Researcher: The target is the Transposable element P transposase-like GTP-binding insertion domain-containing protein from Ixodidae.

Target sequence, possibly a single domain: MISEFPYLVKCVRNAFFLKGSQIPQGHVHVSPIKEAWKNDREAITLKVMPHITQAHVEPNAFEKMHVNLAYQLFSEEVLKGLFFNESDLQEKFRIVESTEHFVRLIEKLIFIMSS

Starting minibinder: SQAERDIAELKEIMPELEMYMIGIINENPGKAGEMRRRLDAAENAPEEAVLASDPAADAAADADPNDDDDTKFFKTLLQMYKMARKKAIRLRNQ

The predicted pose of the binder on its target:
Amino acid sequence: MISEFPYLVKCVRNAFFLKGSQIPQGHVHVSPIKEAWKNDREAITLKVMPHITQAHVEPNAFEKMHVNLAYQLFSEEVLKGLFFNESDLQEKFRIVESTEHFVRLIEKLIFIMSS
Amino acid sequence: SQAERDIAELKEIMPELEMYMIGIINENPGKAGEMRRRLDAAENAPEEAVLASDPAADAAADADPNDDDDTKFFKTLLQMYKMARKKAIRLRNQ
């Protein structure tokens, strides 16, 4: 029996790592999340994303099979990381809001489908 | 009620998924006809057909390891759109 929604969440995460999508509002990709995570890892005092690891943002082939890592990527914790680092990220990626919007969209969908 | 809130959110989510899919279509003129046909079919499917469907099984059958990245992304978003629509109809009917 094929898992209905968890399979699609893994597919979205995997597509998110390859190229992403260009939309009128900008580019949707994992790179702003990875950069926010690196900033957070270097912070000495306040961790905004304490449960996000390298396996979430740079998974190896084995880690890509794990649904929970994909679910945890599309999460409020990641959104807080993006918002906390927004001004720095906007210098590097121009339009971070598209990635924030996409993460929120998928996070909302995960919540509804899991209820 | 929670069902009413979930339906309202799904009605907001579906156009956003469509927006991303249209973005991919616009970046891929050689494949745009096929992608547009698939999106139109999903948007216009009768509700009885939506309820009978199995979007995850359809996604698994449609998967092609030789698809380029944009095609893979489009197909995944399309199946999420189908699941969202199915969920909204199911919630409305309960």

Modeller: Every structure and every effect on binding here is a computational prediction, not a measurement.

Researcher: Is the variant with I to M at position 24 better, worse, or the same as the starting design?

Modeller: About the same in the prediction, so the starting design stays. I24, in binder helix 1, rests against target S21, whereas methionine finds no steady partner. That contact seems dispensable.

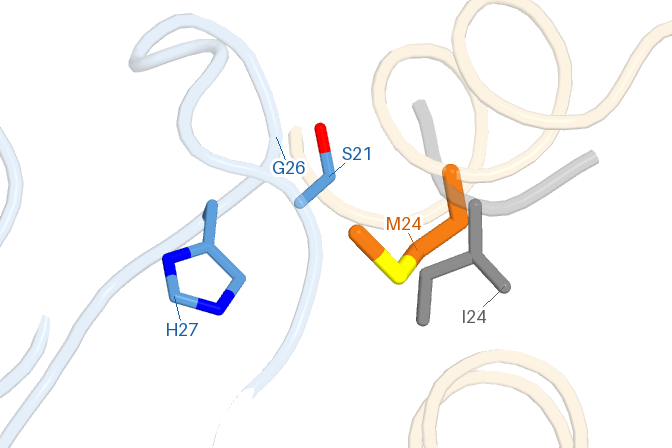
I to M at position 24 near target S21, G26 and H27, with the old side chain gray, the new one orange and target residues blue. Throughout, dashed lines are the polar contacts of just the one model drawn; the text follows the consensus of the predictions, so the two can differ.

Researcher: True or false: combining E to L at position 16, G to D at 23, E to W at 27 and F to H at 73 changes binding very little.

Modeller: False; predicted binding deteriorates sharply. Leucine cannot make the hydrogen bond that binder E16 forms with target H101, and binder Y20 loses its own bond to H101. In helix 5, histidine only grazes target A15 and F102, where phenylalanine fits snugly. No single swap can be blamed.

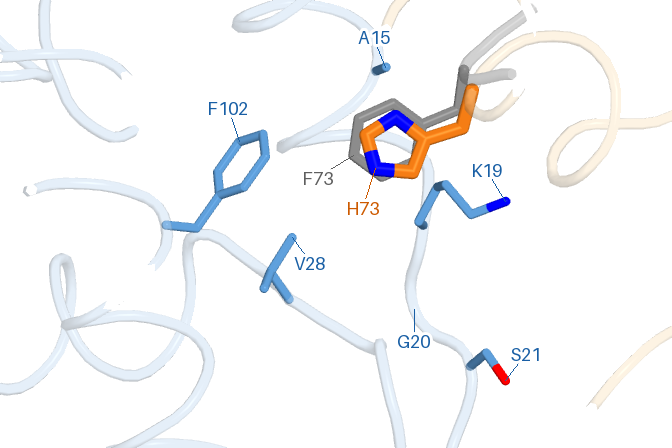
F to H at position 73, with target A15, G20, S21 and F102.

Researcher: Is there a gain of affinity from I to T at position 7, A to P at 8, E to Q at 9 and E to D at 47 together?

Modeller: No, predicted affinity is essentially unchanged. Binder positions 7, 8 and 47 have no steady target contact before or after, and glutamine at 9 leans on target I112 as glutamate does. A new salt bridge from binder E12 to target K108 brings no evident benefit.

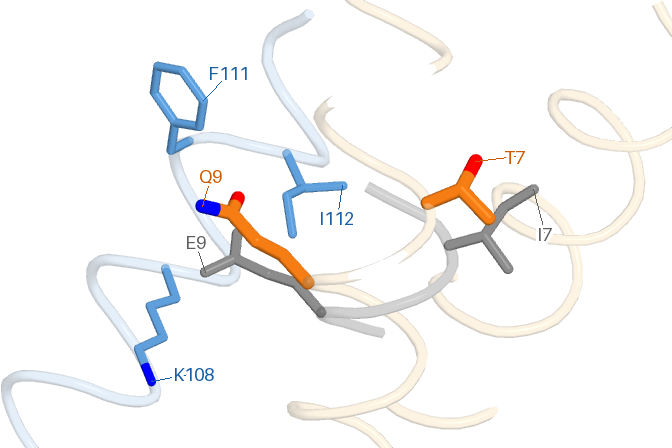
E to Q at position 9 and I to T at 7, with target K108, F111 and I112.

Researcher: Is it true, as my colleague thinks, that D to V at position 6 weakens binding?

Modeller: No, modelled binding is comparable. The aspartate in binder helix 1 lies against target I112, and the short, branched valine hardly reaches it. Simply making this position hydrophobic appears to add little.

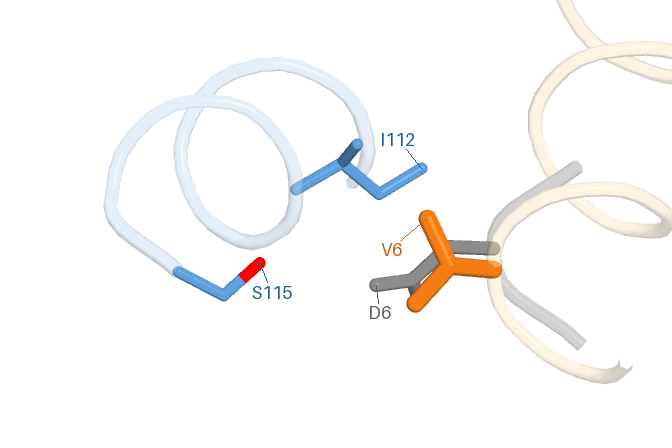
D to V at position 6, with target I112 and S115.

Researcher: Tell me if D to Y at position 6 compromises binding.

Modeller: It doesn't; it is predicted to strengthen it, and this becomes the best design so far. Aspartate meets only target I112, while tyrosine spreads across F111, I112 and S115. Valine also removes the charge, so the gain probably comes from the ring's reach over this largely hydrophobic patch.

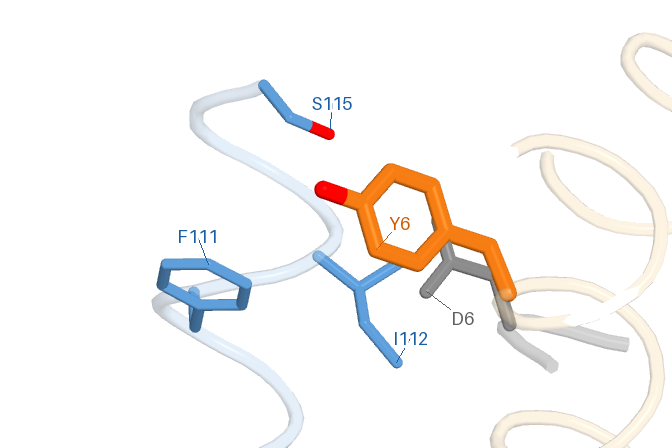
D to Y at position 6, with target F111, I112 and S115.

Researcher: With binder Y6 carried forward, is L to F at position 77 better, worse, or the same?

Modeller: Worse, by prediction. Either side chain touches target F102 from helix 5, but binder Y20 loses its packing against target V28 and H101 and its hydrogen bond to the F102 backbone. The bulkier ring may crowd that tyrosine.

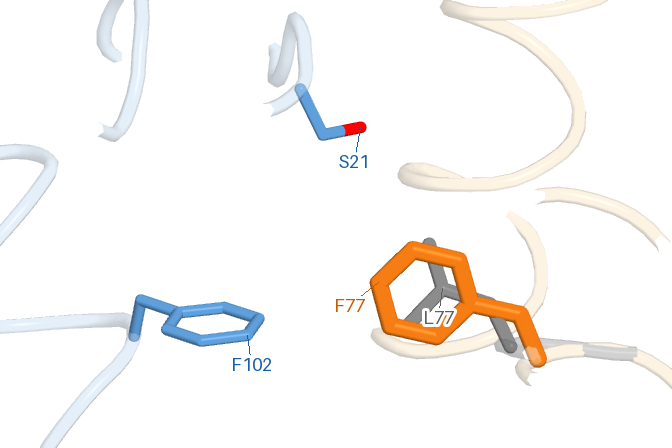
L to F at position 77, with target S21 and F102.

Researcher: True or false: Y to Q at position 6, D to M at 69, D to L at 70 and M to Y at 80 together change binding very little.

Modeller: False; computed binding is far worse, and the binder shifts on the target. Binder M80 nestles among target F5, L8, V9, V12 and L109, whereas tyrosine sits by I2, I112 and M113. Glutamine at 6 trades the ring's packing for a hydrogen bond to target S115, and binder residue 69 leaves target L18 and K19. Tyrosine may fit poorly where flexible methionine sits, but the swaps are not separated.

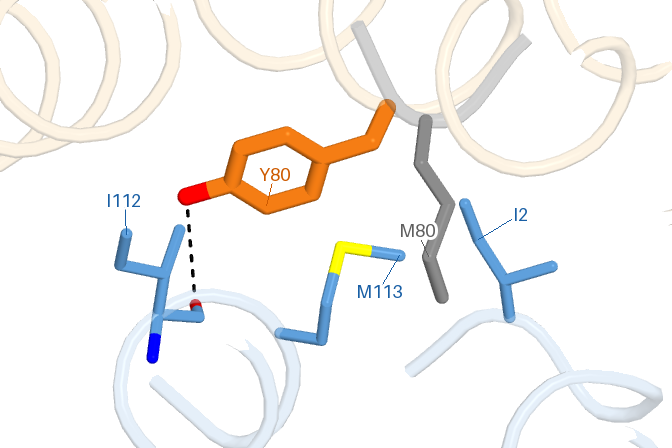
M to Y at position 80, with the old binder laid onto the new pose beside target I2, I112 and M113.

Researcher: Is E to Q at position 27 a gain-of-affinity swap?

Modeller: No, expected affinity is about the same. This helix 1 position lies against target Q22 either way. The amide adds a hydrogen bond to that residue's backbone, which may merely replace one with water.

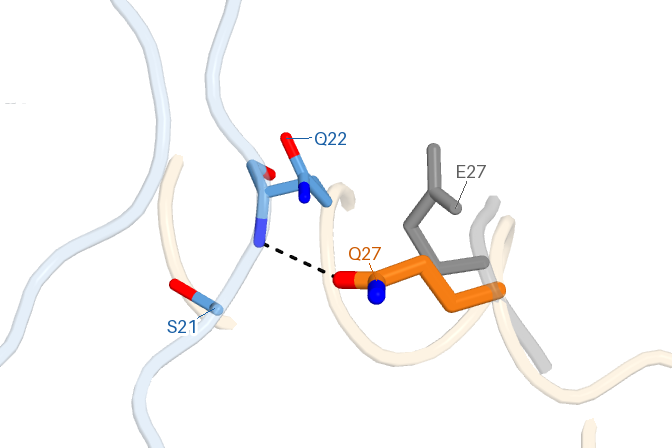
E to Q at position 27, with target S21 and Q22.

Researcher: Is my colleague correct that the variant with D to E at position 54 binds more poorly than the best design so far?

Modeller: No, predicted binding is comparable. In this binder loop, aspartate has no steady target contact, while the longer glutamate brings its negative charge near target E4. Any repulsion seems too mild to matter.

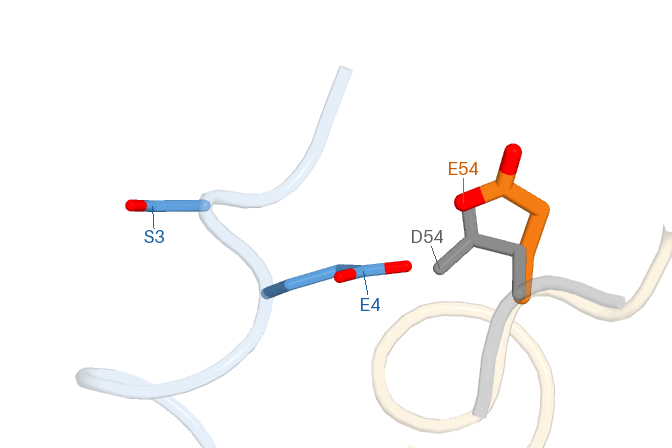
D to E at position 54, with target S3 and E4.

Researcher: Tell me if T to L at position 76 compromises binding.

Modeller: No, modelled binding is intact, though no better. Leucine keeps this helix 5 position against target C11 and V12 and also reaches L8. Losses elsewhere, including binder M80's contact with target F5, may offset the added hydrophobic contact.

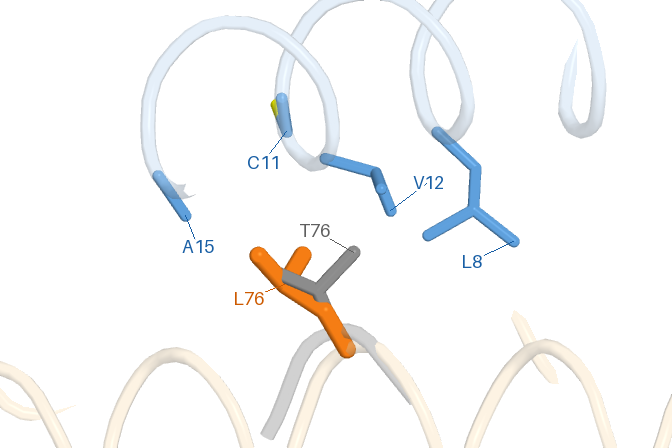
T to L at position 76, with target L8, C11 and V12.

Researcher: Is the variant with E to D at position 16, P to D at 55, T to E at 76 and Q to R at 79 better, worse, or the same?

Modeller: Better in the prediction, making it the best design so far. The shorter binder D16 keeps the hydrogen bond to target H101. Binder E76 adds contact with target L8, which binder R79 touches as glutamine does, and binder M19 gains target I23. However, D55 in binder helix 4 puts a like charge near target E4. The contacts offer no clear explanation, and the credit belongs to the set.

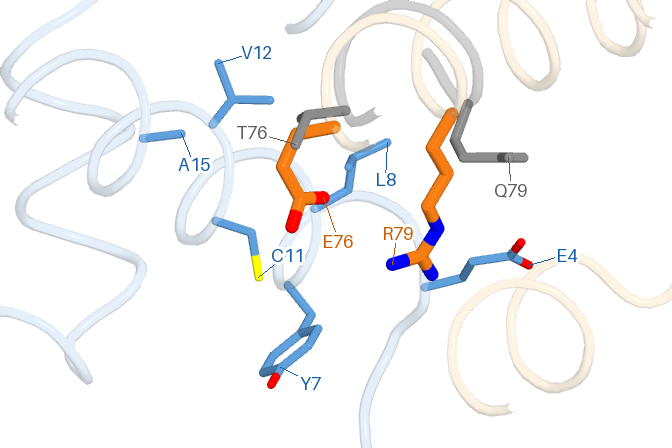
T to E at position 76 and Q to R at 79, with target L8, C11 and V12.

Researcher: With those four swaps carried forward, true or false: E to Q at position 9 changes binding very little.

Modeller: True, as modelled. Glutamine settles against target I112, which glutamate only brushes. The charge at this helix 1 position seems unimportant.

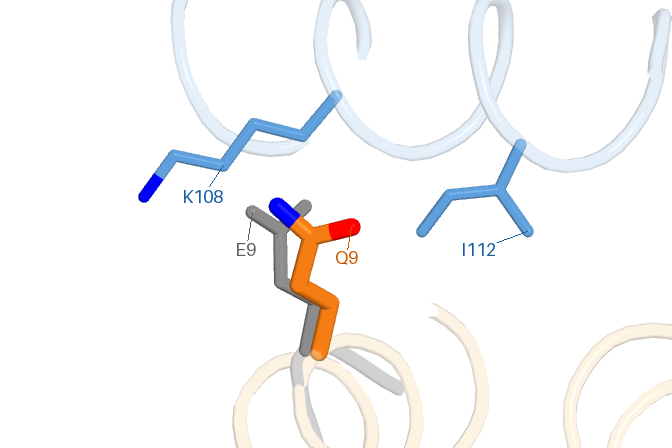
E to Q at position 9, with target K108 and I112.

Researcher: Is A to K at position 56 a gain-of-affinity swap?

Modeller: No, computed affinity hardly moves. In binder helix 4, alanine hydrogen-bonds through its backbone to target E4. Lysine instead lies against that glutamate without forming a salt bridge, so an opposite charge nearby does not guarantee a gain.

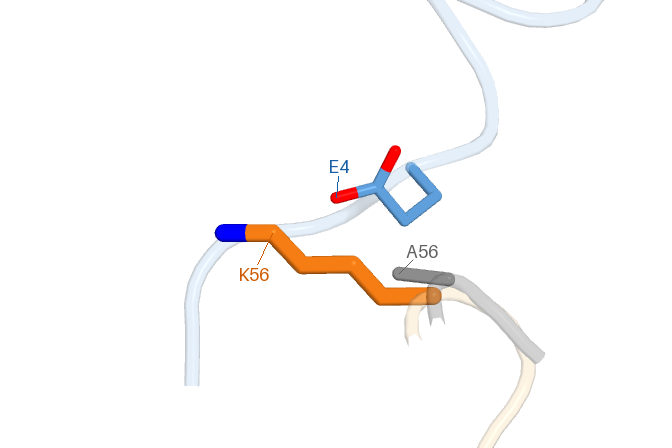
A to K at position 56, with target E4.

Researcher: Does F to H at position 73 alone weaken binding, as my colleague thinks?

Modeller: No, predicted binding is comparable. Phenylalanine touches target A15, F16, G20, S21 and F102, and histidine retains only A15, so the contacts don't explain the tolerance. The earlier setback involving this swap probably depends on its companions, although the underlying design differs.

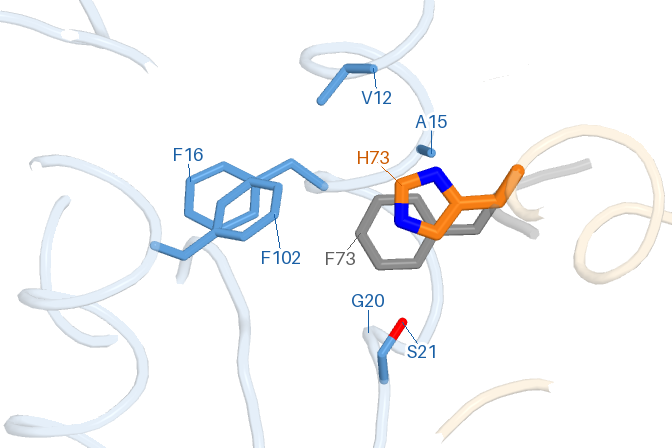
F to H at position 73, with target A15, F16, G20, S21 and F102.

Researcher: Tell me if combining I to L at position 13, Y to N at 20, I to Y at 24 and F to L at 73 compromises binding.

Modeller: Yes, predicted binding is severely compromised. Binder Y20 sits among target I23, V28, H101 and F102, hydrogen-bonding to H101 and the F102 backbone; asparagine keeps only I23. Binder L73 and L77 are both out of contact with target F102. Leucine at 13 preserves isoleucine's contacts, and tyrosine at 24 adds a hydrogen bond to target S21. Losing binder Y20 is a plausible cause, but this variant doesn't isolate it.

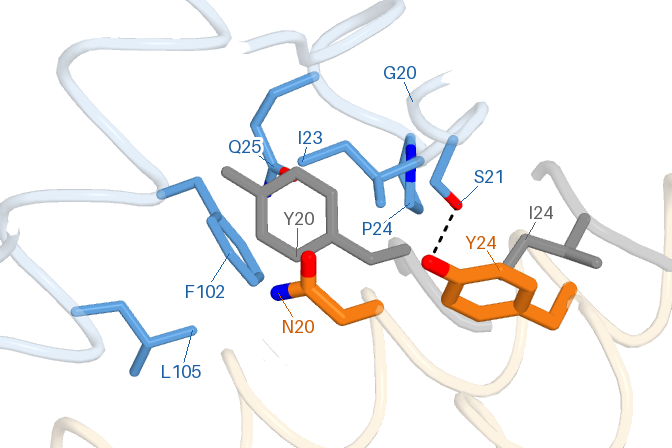
Y to N at position 20 and I to Y at 24, with target S21, I23 and F102.

Researcher: Is D to E at position 55 better, worse, or the same as the best design so far?

Modeller: About the same, by prediction. Aspartate sits near the like charge of target E4, while glutamate has no steady contact. Relieving that pairing brings no benefit, again suggesting that repulsion here is weak.

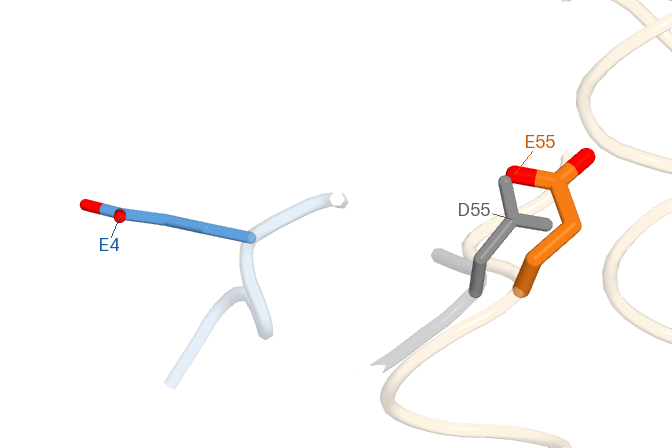
D to E at position 55, with target E4.

Researcher: True or false: E to N at position 76 changes binding very little.

Modeller: True in the prediction. The shorter, neutral asparagine keeps target L8 and C11 and lets go of V12. Neither that contact nor the negative charge appears essential.

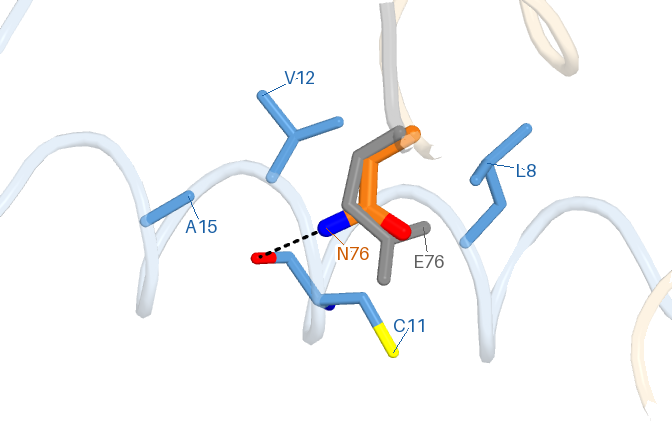
E to N at position 76, with target L8, C11 and V12.

Researcher: Is A to E at position 84 a gain-of-affinity swap?

Modeller: No, it greatly reduces predicted affinity. The alanine in binder helix 5 lightly touches target L109. With glutamate, the binder cannot be placed reliably, so its new contacts are unknown. A larger, charged group probably lacks room or water beside that hydrophobic surface.

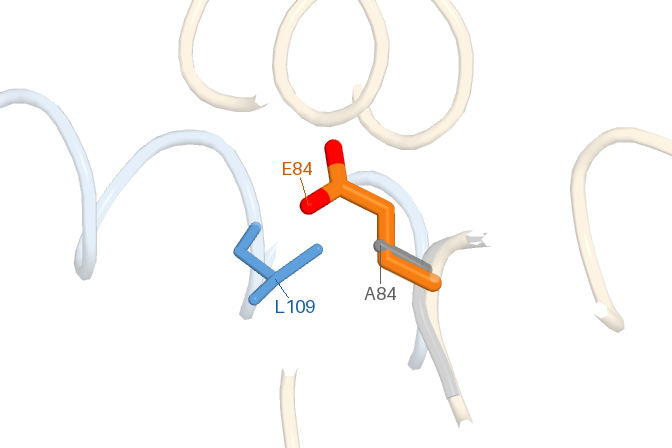
A to E at position 84, with the variant laid onto the earlier design's pose beside target L109.

Researcher: Is it true, as my colleague thinks, that Y to D at position 20 weakens binding?

Modeller: Yes, predicted binding is far weaker. Aspartate touches only target I23, giving up the ring's contacts with V28, H101 and F102 along with the hydrogen bonds. The salt bridge from binder D70 to target K19 also goes. This lone swap suggests that tyrosine anchors helix 1, though the introduced charge may add to the damage.

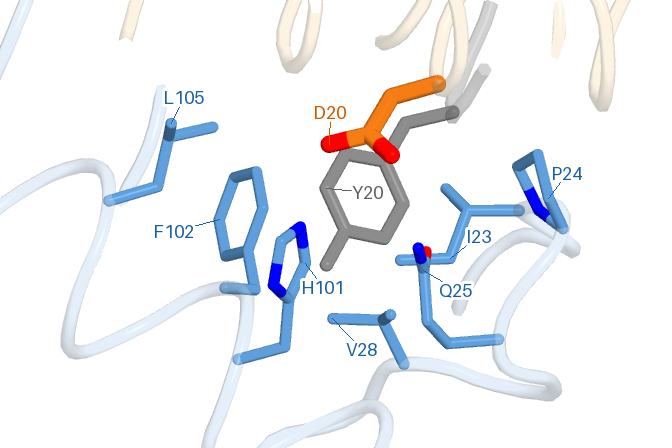
Y to D at position 20, with target I23, V28, H101 and F102.

Researcher: Which design is best overall?

Modeller: The one carrying D to Y at position 6, E to D at 16, P to D at 55, T to E at 76 and Q to R at 79. It is predicted to bind better than the start, with a confidently modelled interface.

Final sequence: SQAERYIAELKEIMPDLEMYMIGIINENPGKAGEMRRRLDAAENAPEEAVLASDDAADAAADADPNDDDDTKFFKELLRMYKMARKKAIRLRNQ

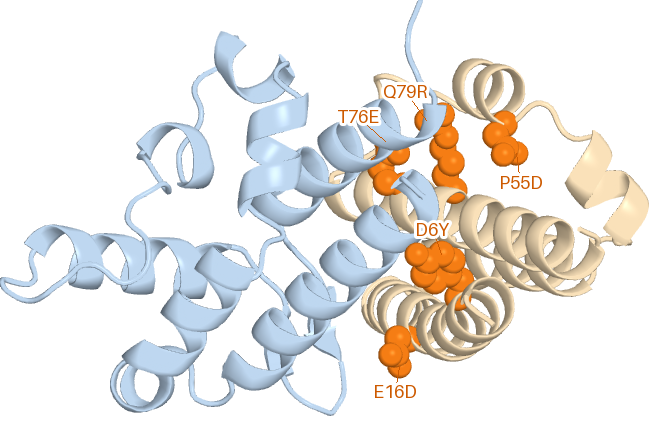
The final complex, with the target pale blue, the binder pale orange and side chains that differ from the start as orange spheres.

Researcher: What does this target want from a binder?

Modeller: The predictions favor a mostly hydrophobic face built from binder helices 1 and 5. On helix 1, they favor a large aromatic at 6 to cover target F111 and I112, and tyrosine at 20 to combine packing with hydrogen bonds at target H101 and F102. Between these, binder L10, I13 and L17 line the target helix from L105 to I112, and an acid at 16 bonds to target H101.

On helix 5, they favor leucine over phenylalanine at 77 and a small residue at 84. Binder M80 fills the hydrophobic patch around target L8, V12 and L109, flanked by binder M83, though neither is tested alone. Binder positions 9, 24, 27, 54 to 56, 73 and 76 tolerate the single swaps tried. The predictions argue against a short acid at 20, extra bulk at 77 and a larger, charged side chain at 84.